Client: The target is the Rho termination factor N-terminal domain-containing protein from Staphylococcus.

Target sequence: MTLYKVEVQFLDGQDDNHLYKIGDIYPRVGIKPTQKRIEELSSDNNRRNVVAISKLDLNKLKLSELRELAEQRGIDDVSTRKKVDLIEALEGAK

Starting binder: SMTLEEQIAQLRTPIPILQVELAALIKVHQQEKVQHAQDMAQGQGGSGEQQEELAEQARILKLMKAGIEALKRRIAELQQELAAKEAEAGLQ

Structure prediction before any mutation:
């Protein structure tokens, strides 16, 4: 699953009005958004006229950043995994 | 093509939804401003890493404020467009 960085805070009406803050990761664990929803949030063609999320390029993150993100998303043994393994786990995670 | 009444209904629908969102975002922003001010007072004289975190929080607060102001402008734009459509409907 592709992960996104939140650029503008918003309430997600499709996730019980969950508040996404700037710097959060979209979607939060356990949420599987539709492609249409991703397109709405990642473009300015929406009711707010604002781009709320942008694609997170995991290959540009440092190893320490990948470990922190992976731990936050419930991936085990983050301190022993290589960068490639962390990226694969993050992209395959729910 | 939509009728004028349908256009009016489509403008009316998002306004209260966005107003609820605006109120929630203002509340969160105010809470985080207070927390940041407390963190600034407690972190005075702290490490360089702590000072970098406080500066990043300040940057994020400015971005949050900018997002709130943009949402206010968007709501005003929709309200203005709705008023214009309602006036047009009164002429027909």
């Amino acid at each position: 699953m592709t992960l996104y960085k939140v650029e503008v805070q918003f309430l997600d009406g499709q996730d019980d009005n969950h508040l996404y803050k700037i710097g959060d990761i979209y979607p939060r664990v356990g949420i599987k958004p539709t492609q249409k929803r991703i397109e709405e949030l990642s473009s300015d063609n929406n009711r707010r006229n604002v781009v709320a999320i942008s694609k997170l390029d995991l290959n540009k993150l440092k190893l320490s950043e990948l470990r922190e993100l992976a731990e936050q998303r419930g991936i085990d043994d983050v301190s022993t995994r290589k960068k490639v393994d962390l990226i694969e786990a993050l992209e395959g995670a729910k | 093509s939509m009728t004028l009444e349908e256009q009016i209904a489509q403008l009316r629908t998002p306004i209260p939804i966005l107003q609820v969102e605006l109120a929630a975002l203002i509340k969160v922003h105010q809470q985080e401003k207070v927390q940041h001010a407390q963190d600034m007072a407690q972190g005075q004289g702290g490490s360089g890493e702590q000072q970098e975190e406080l500066a990043e929080q300040a940057r994020i607060l400015k971005l949050m404020k900018a997002g709130i102001e943009a949402l206010k402008r968007r709501i005003a734009e929709l309200q203005q467009e709705l008023a214009a459509k309602e006036a047009e409907a009164g002429l027909q």

Consultant: Each effect reflects how a model judges a predicted interface, so structures and outcomes alike are computed, not measured.

Client: What does glutamate in place of the binder's Leu18 do?

Consultant: The mutant is predicted to bind far more weakly. Leu18, in helix 1, rests against the target's Arg47 and Arg48; with glutamate, the binder has no reliable placement. Packing against these arginines seems to matter more here than matching their charge. The starting binder remains the template, the best design so far.

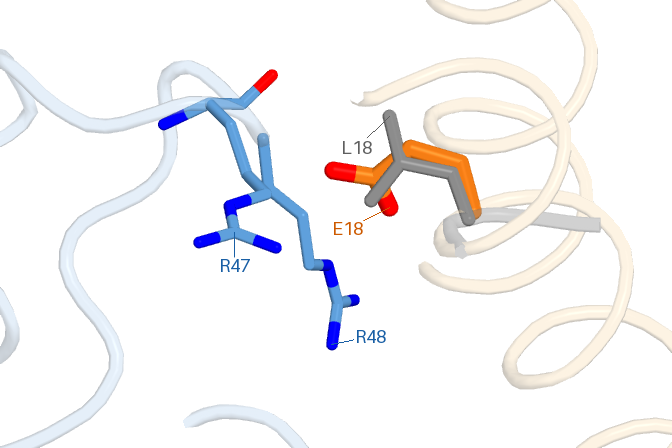
Glutamate (orange) in place of the binder's Leu18 (gray), overlaid on the template's pose, with target Arg47 and Arg48 in blue. Each close-up shows one of several predicted models, with close polar atoms joined by dashes; some don't hold up in repeat predictions, and the text doesn't count them.

Client: And lysine in place of Ala24, on the same helix?

Consultant: Predicted binding is sharply reduced. Ala24 sits against the target's Leu11, and no convincing complex forms with lysine. A long, charged side chain probably fits poorly against that hydrophobic neighbor.

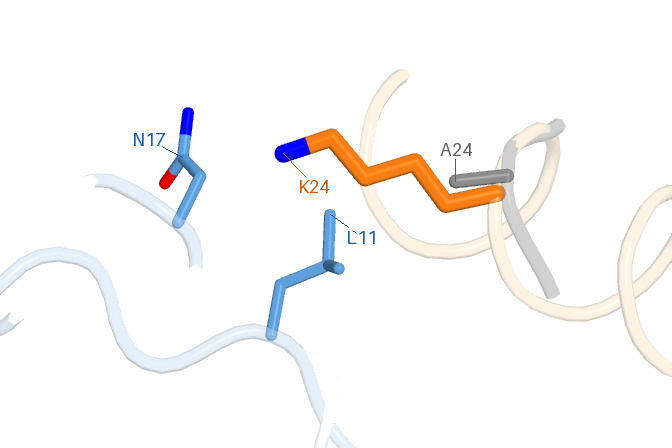
Lysine in place of Ala24, overlaid on the template's pose, with target Leu11 and Asn17.

Client: What about aspartate in place of Ile17?

Consultant: This mutant is predicted to bind more tightly and becomes the template. Isoleucine at this helix 1 position only grazes the target's Arg47, whereas aspartate forms a salt bridge with it. That pairing of opposite charges likely accounts for the gain.

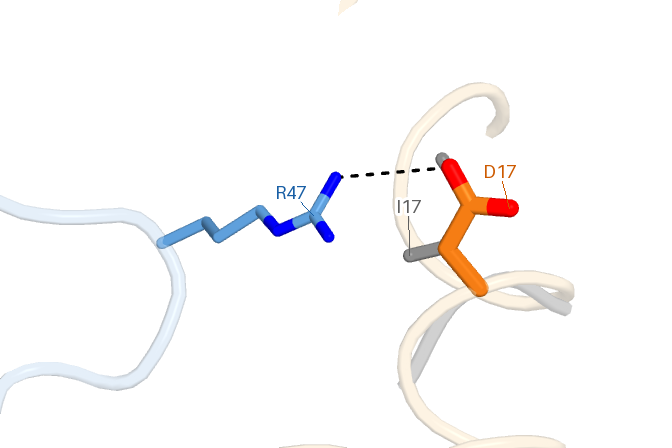
Aspartate in place of Ile17, with target Arg47.

Client: In helix 2, how does glutamate in place of Leu71 fare?

Consultant: It is predicted to be strongly deleterious. Leu71 lies against the target's Arg48, and the mutant has no dependable binding arrangement. Arginine offers a hydrocarbon stem as well as a charged tip, so a nonpolar neighbor may suit it better here than an acid.

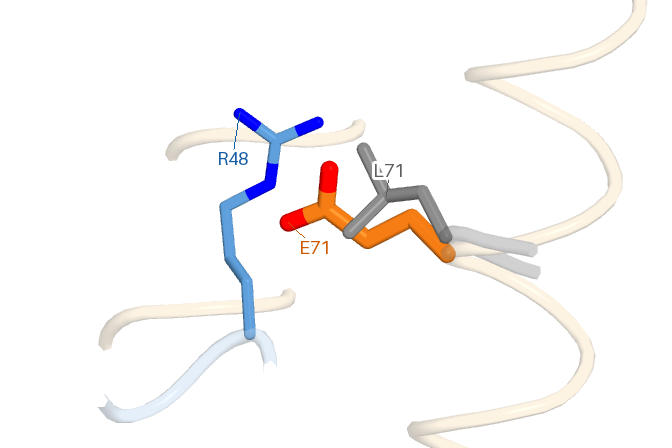
Glutamate in place of Leu71, with target Arg48.

Client: And alanine in place of Leu71?

Consultant: Predicted binding is greatly reduced. Alanine hardly reaches the target's Arg48, and the binder's Pro14 also loses its contact with target Arg47. Being nonpolar is apparently not enough without leucine's bulk.

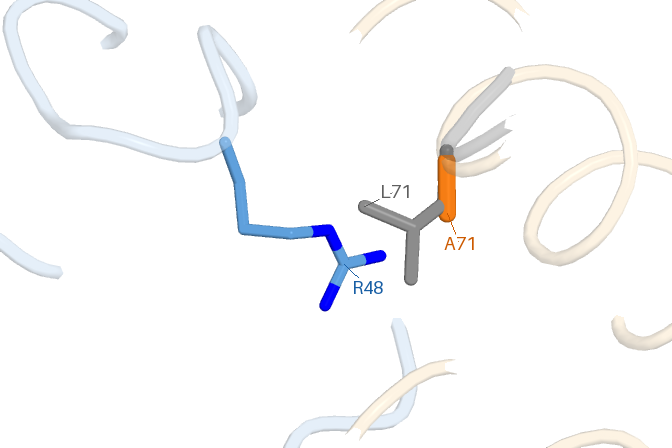
Alanine in place of Leu71, with target Arg48.

Client: What happens with threonine in place of Arg74?

Consultant: The mutant is predicted to bind more weakly. From helix 2, Arg74 hydrogen-bonds to the backbone of the target's Arg47 and lies along Arg48 and Asn49. Threonine only brushes these residues, probably because it is too short to span the gap.

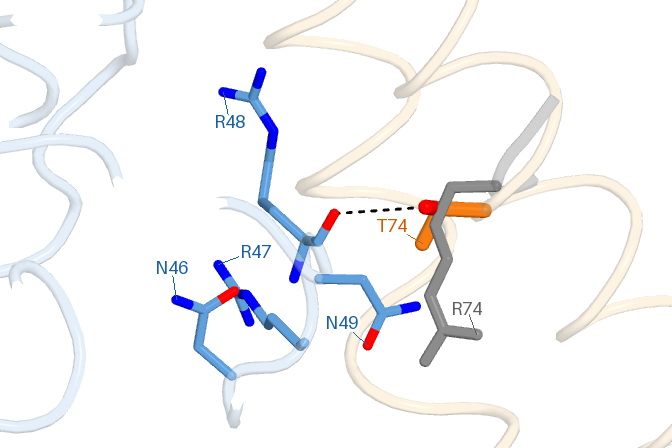
Threonine in place of Arg74, with target Asn46, Arg47, Arg48 and Asn49.

Client: Back in helix 1, what about valine in place of Glu32?

Consultant: That edit is predicted to be highly deleterious. Glu32 lies against the target's Lys21 and forms a salt bridge with it. Valine cannot pair with that charge, which may be why the binder's placement becomes uncertain.

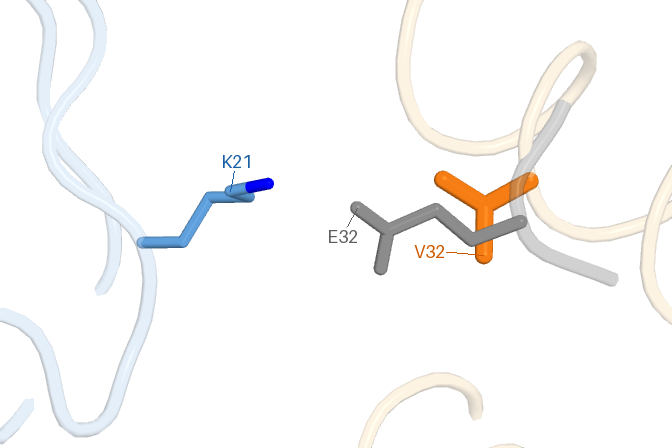
Valine in place of Glu32, with target Lys21.

Client: How does aspartate in place of Glu21 compare with the template?

Consultant: It is predicted to bind much more weakly. Glu21, in helix 1, nestles against the target's Phe10, Leu11 and Arg48, with a hydrogen bond to the Leu11 backbone and a salt bridge to Arg48. Aspartate keeps only a faint contact with Leu11, and the binder's Ala24 loses its packing there too. The charge is the same but the side chain is a carbon shorter, so reach appears critical.

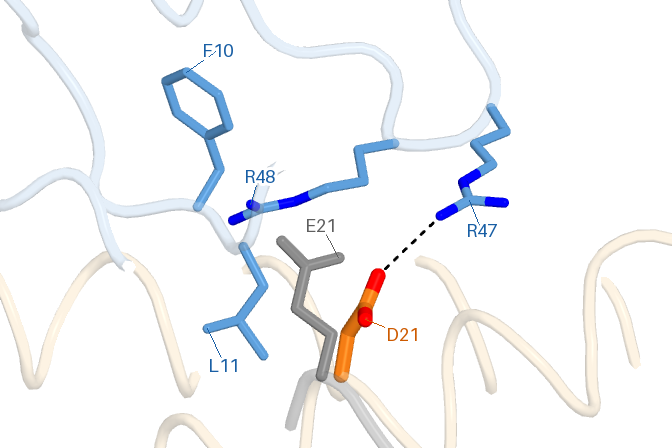
Aspartate in place of Glu21, with target Phe10, Leu11, Arg47 and Arg48.

Client: And threonine in place of Asp17?

Consultant: Predicted binding is reduced, so the template keeps Asp17. The salt bridge with the target's Arg47 gives way to a glancing contact like isoleucine's. This suggests that the position benefits from negative charge rather than polarity alone.

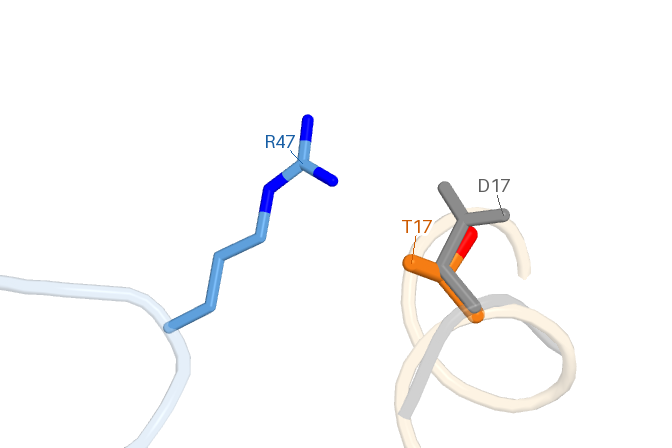
Threonine in place of Asp17, with target Arg47.

Client: What does phenylalanine in place of Glu21 do?

Consultant: Predicted binding is severely reduced, and no trustworthy complex emerges. An aromatic ring can replace neither glutamate's hydrogen bond to target Leu11 nor its salt bridge to Arg48, and it may also crowd the site.

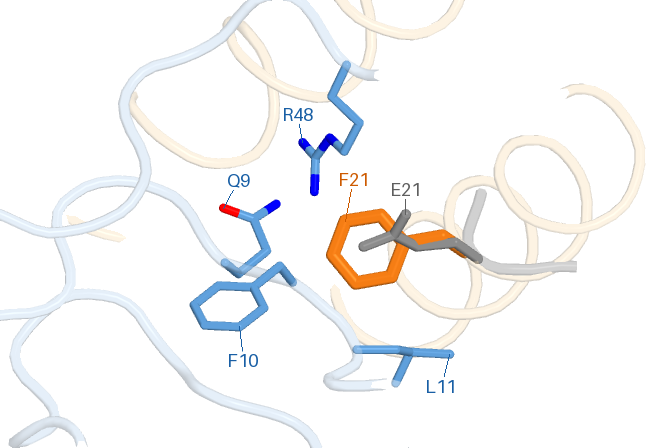
Phenylalanine in place of Glu21, overlaid on the template's pose, with target Gln9, Phe10, Leu11 and Arg48.

Client: What about glutamate in place of Met64, in helix 2?

Consultant: The edit is predicted to be beneficial, and it joins Asp17 in the template. Met64 rests against the target's Gln9 and hydrogen-bonds to it through the binder's backbone. Glutamate keeps the packing without that bond, so the contacts do not explain the gain.

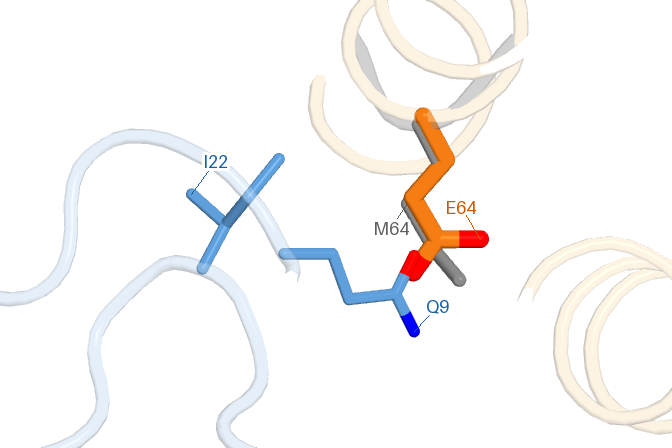
Glutamate in place of Met64, with target Gln9 and Ile22.

Client: How does serine in place of Val28 fare?

Consultant: Predicted binding is essentially unchanged, and valine stays. Val28, in helix 1, leans on the target's Leu19, while serine only skims Gln9, Leu19 and Lys21. The binder's Glu32 gains packing against target Lys21, which might offset the loss.

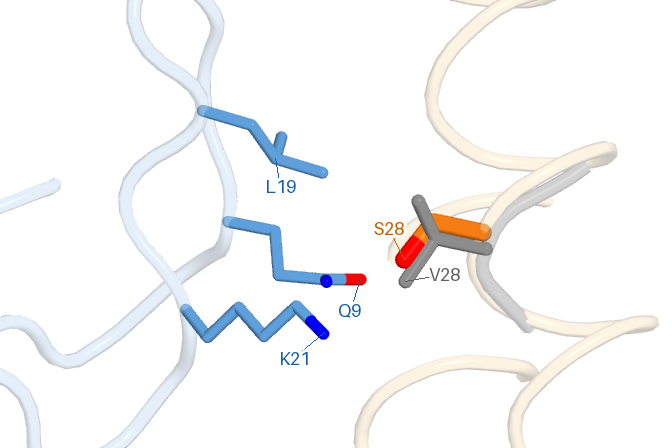
Serine in place of Val28, with target Gln9, Leu19 and Lys21.

Client: And lysine in place of Glu5?

Consultant: It is predicted to be neutral and is not kept. Neither residue makes a lasting contact with the target from this early part of helix 1, which is presumably why reversing the charge matters so little.

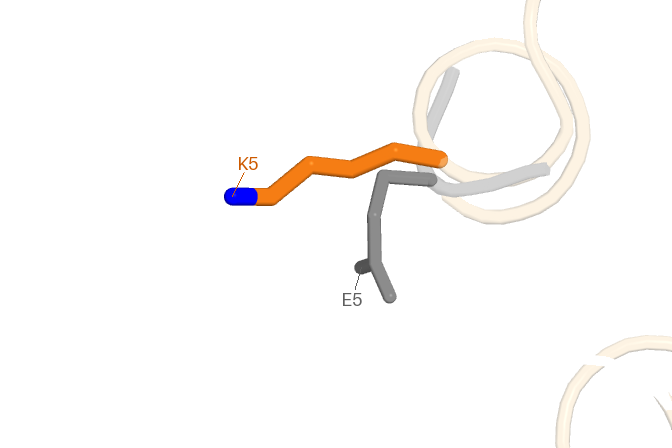
Lysine in place of Glu5, with no target residue near enough to show.

Client: What happens with glutamate in place of Asp17?

Consultant: Predicted binding is about the same, so aspartate remains. Glutamate preserves the salt bridge to the target's Arg47 and adds packing against it, while the binder's Leu63 picks up a contact with target Ile22. Either acid serves, consistent with charge being the useful feature here.

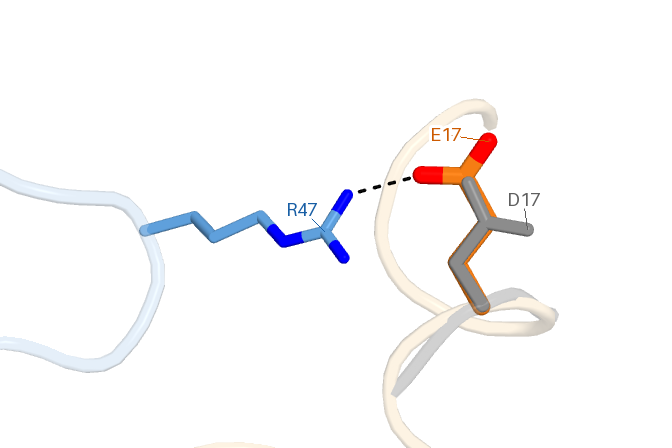
Glutamate in place of Asp17, with target Arg47.

Client: What about isoleucine in place of Leu25, in helix 1?

Consultant: This edit is predicted to be neutral and is not carried forward. Both isomers sit against the target's Gln9. The binder's Glu21 gains packing with target Phe10, as does its Leu63 with target Ile22, without evident benefit.

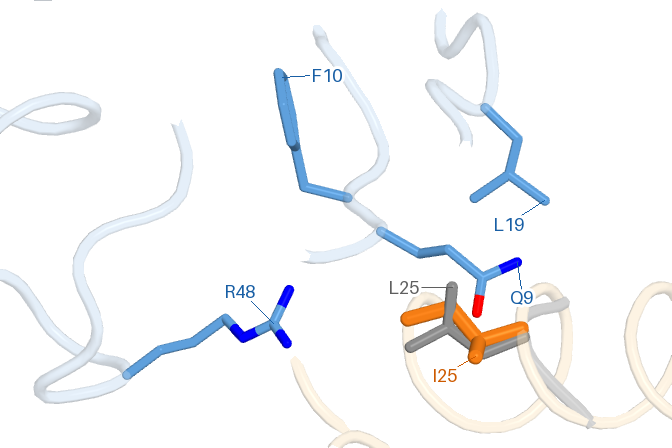
Isoleucine in place of Leu25, with target Gln9, Phe10, Leu19 and Arg48.

Client: And glutamine in place of Leu71?

Consultant: The mutant is predicted to bind more weakly. Glutamine still lies against the target's Arg48 and even adds a hydrogen bond to it. Taken with alanine and glutamate, this suggests that the position needs both bulk and nonpolar character, and that a new hydrogen bond does not make up the difference.

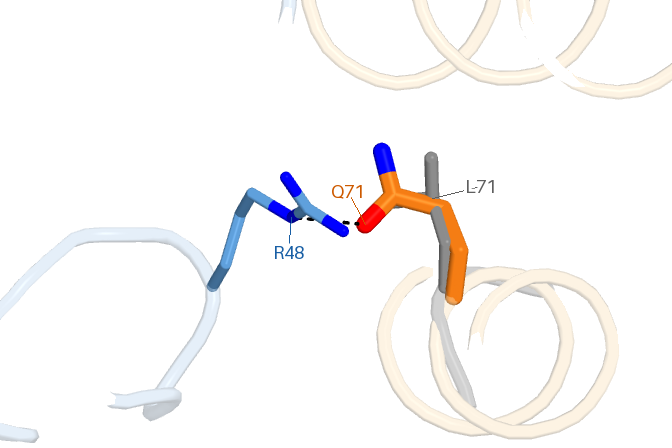
Glutamine in place of Leu71, with target Arg48.

Client: What does methionine in place of Val20 do?

Consultant: It leaves predicted binding practically unchanged, and the template keeps valine. Val20, in helix 1, scarcely meets the target's Leu11, and methionine only grazes Leu11 and Asn17. The position seems to lie at the rim of the interface.

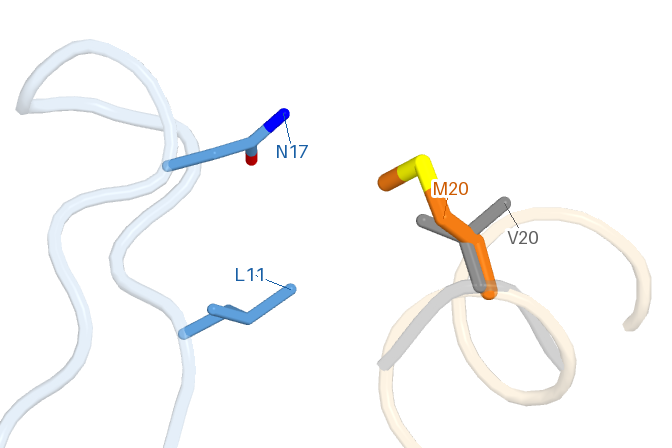
Methionine in place of Val20, with target Leu11 and Asn17.

Client: How about leucine in place of Ile60, in helix 2?

Consultant: It is predicted to be neutral, so Ile60 stays. Leucine settles against the target's Ile22, which isoleucine hardly reaches, and the binder's Leu25 gains contact with target Leu19. Extra packing in this area apparently adds little.

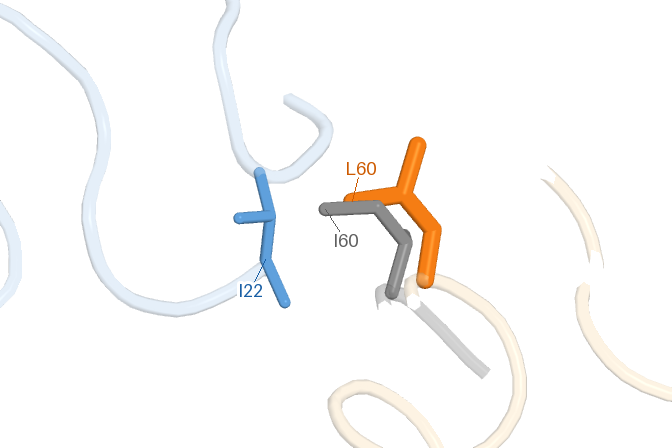
Leucine in place of Ile60, with target Ile22.

Client: And valine in place of Glu21?

Consultant: That mutant is predicted to bind far more weakly. Valine loses the hydrogen bond to the target's Leu11 and the salt bridge to Arg48, retaining only marginal contact with either. The binder's Ala24 also loses its hold on Leu11. Together with aspartate and phenylalanine, this points to a need for both glutamate's length and its acidic tip.

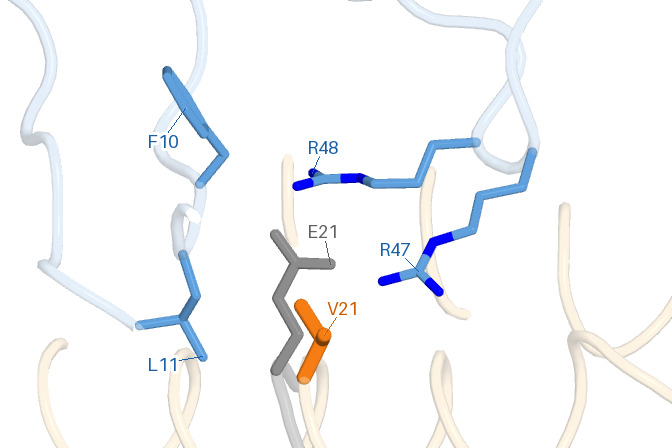
Valine in place of Glu21, with target Phe10, Leu11, Arg47 and Arg48.

Client: Which design comes out best overall?

Consultant: The template carrying aspartate in place of Ile17 and glutamate in place of Met64. It is predicted to bind far more tightly than the starting binder, and its interface is modelled with confidence.

Its sequence: SMTLEEQIAQLRTPIPDLQVELAALIKVHQQEKVQHAQDMAQGQGGSGEQQEELAEQARILKLEKAGIEALKRRIAELQQELAAKEAEAGLQ

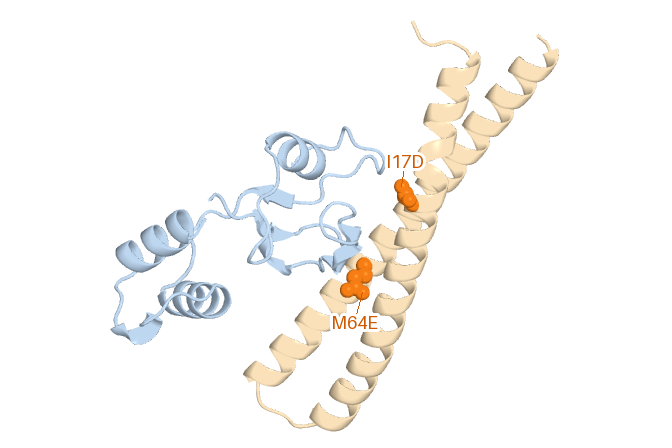
The whole final complex, with the target pale blue, the binder pale orange, and the binder's Asp17 and Glu64 side chains as orange spheres.

Client: So what does this target want from a binder?

Consultant: The predictions favor well-placed acids on binder helix 1: aspartate or glutamate at 17 for the target's Arg47, glutamate at 21 for its Arg48 and Leu11 backbone, and glutamate at 32 for its Lys21. They also favor leucines at binder positions 18 and 71 against the target's arginine loop, a small alanine at 24 against its Leu11, and a long arginine at 74 reaching its Arg47 backbone. Glutamate is preferred to methionine at 64, beside target Gln9, for reasons that remain unclear. Binder positions 5, 20, 25, 28 and 60 each tolerate the one substitution examined.

The predictions argue against shortening the binder's Glu21, removing the charge at 17, 21 or 32, putting lysine at 24 or threonine at 74, and making 71 small or polar. They also disfavor glutamate at 18 and 71, despite the arginines nearby: this loop appears to want nonpolar packing at those positions and salt bridges from 17 and 21.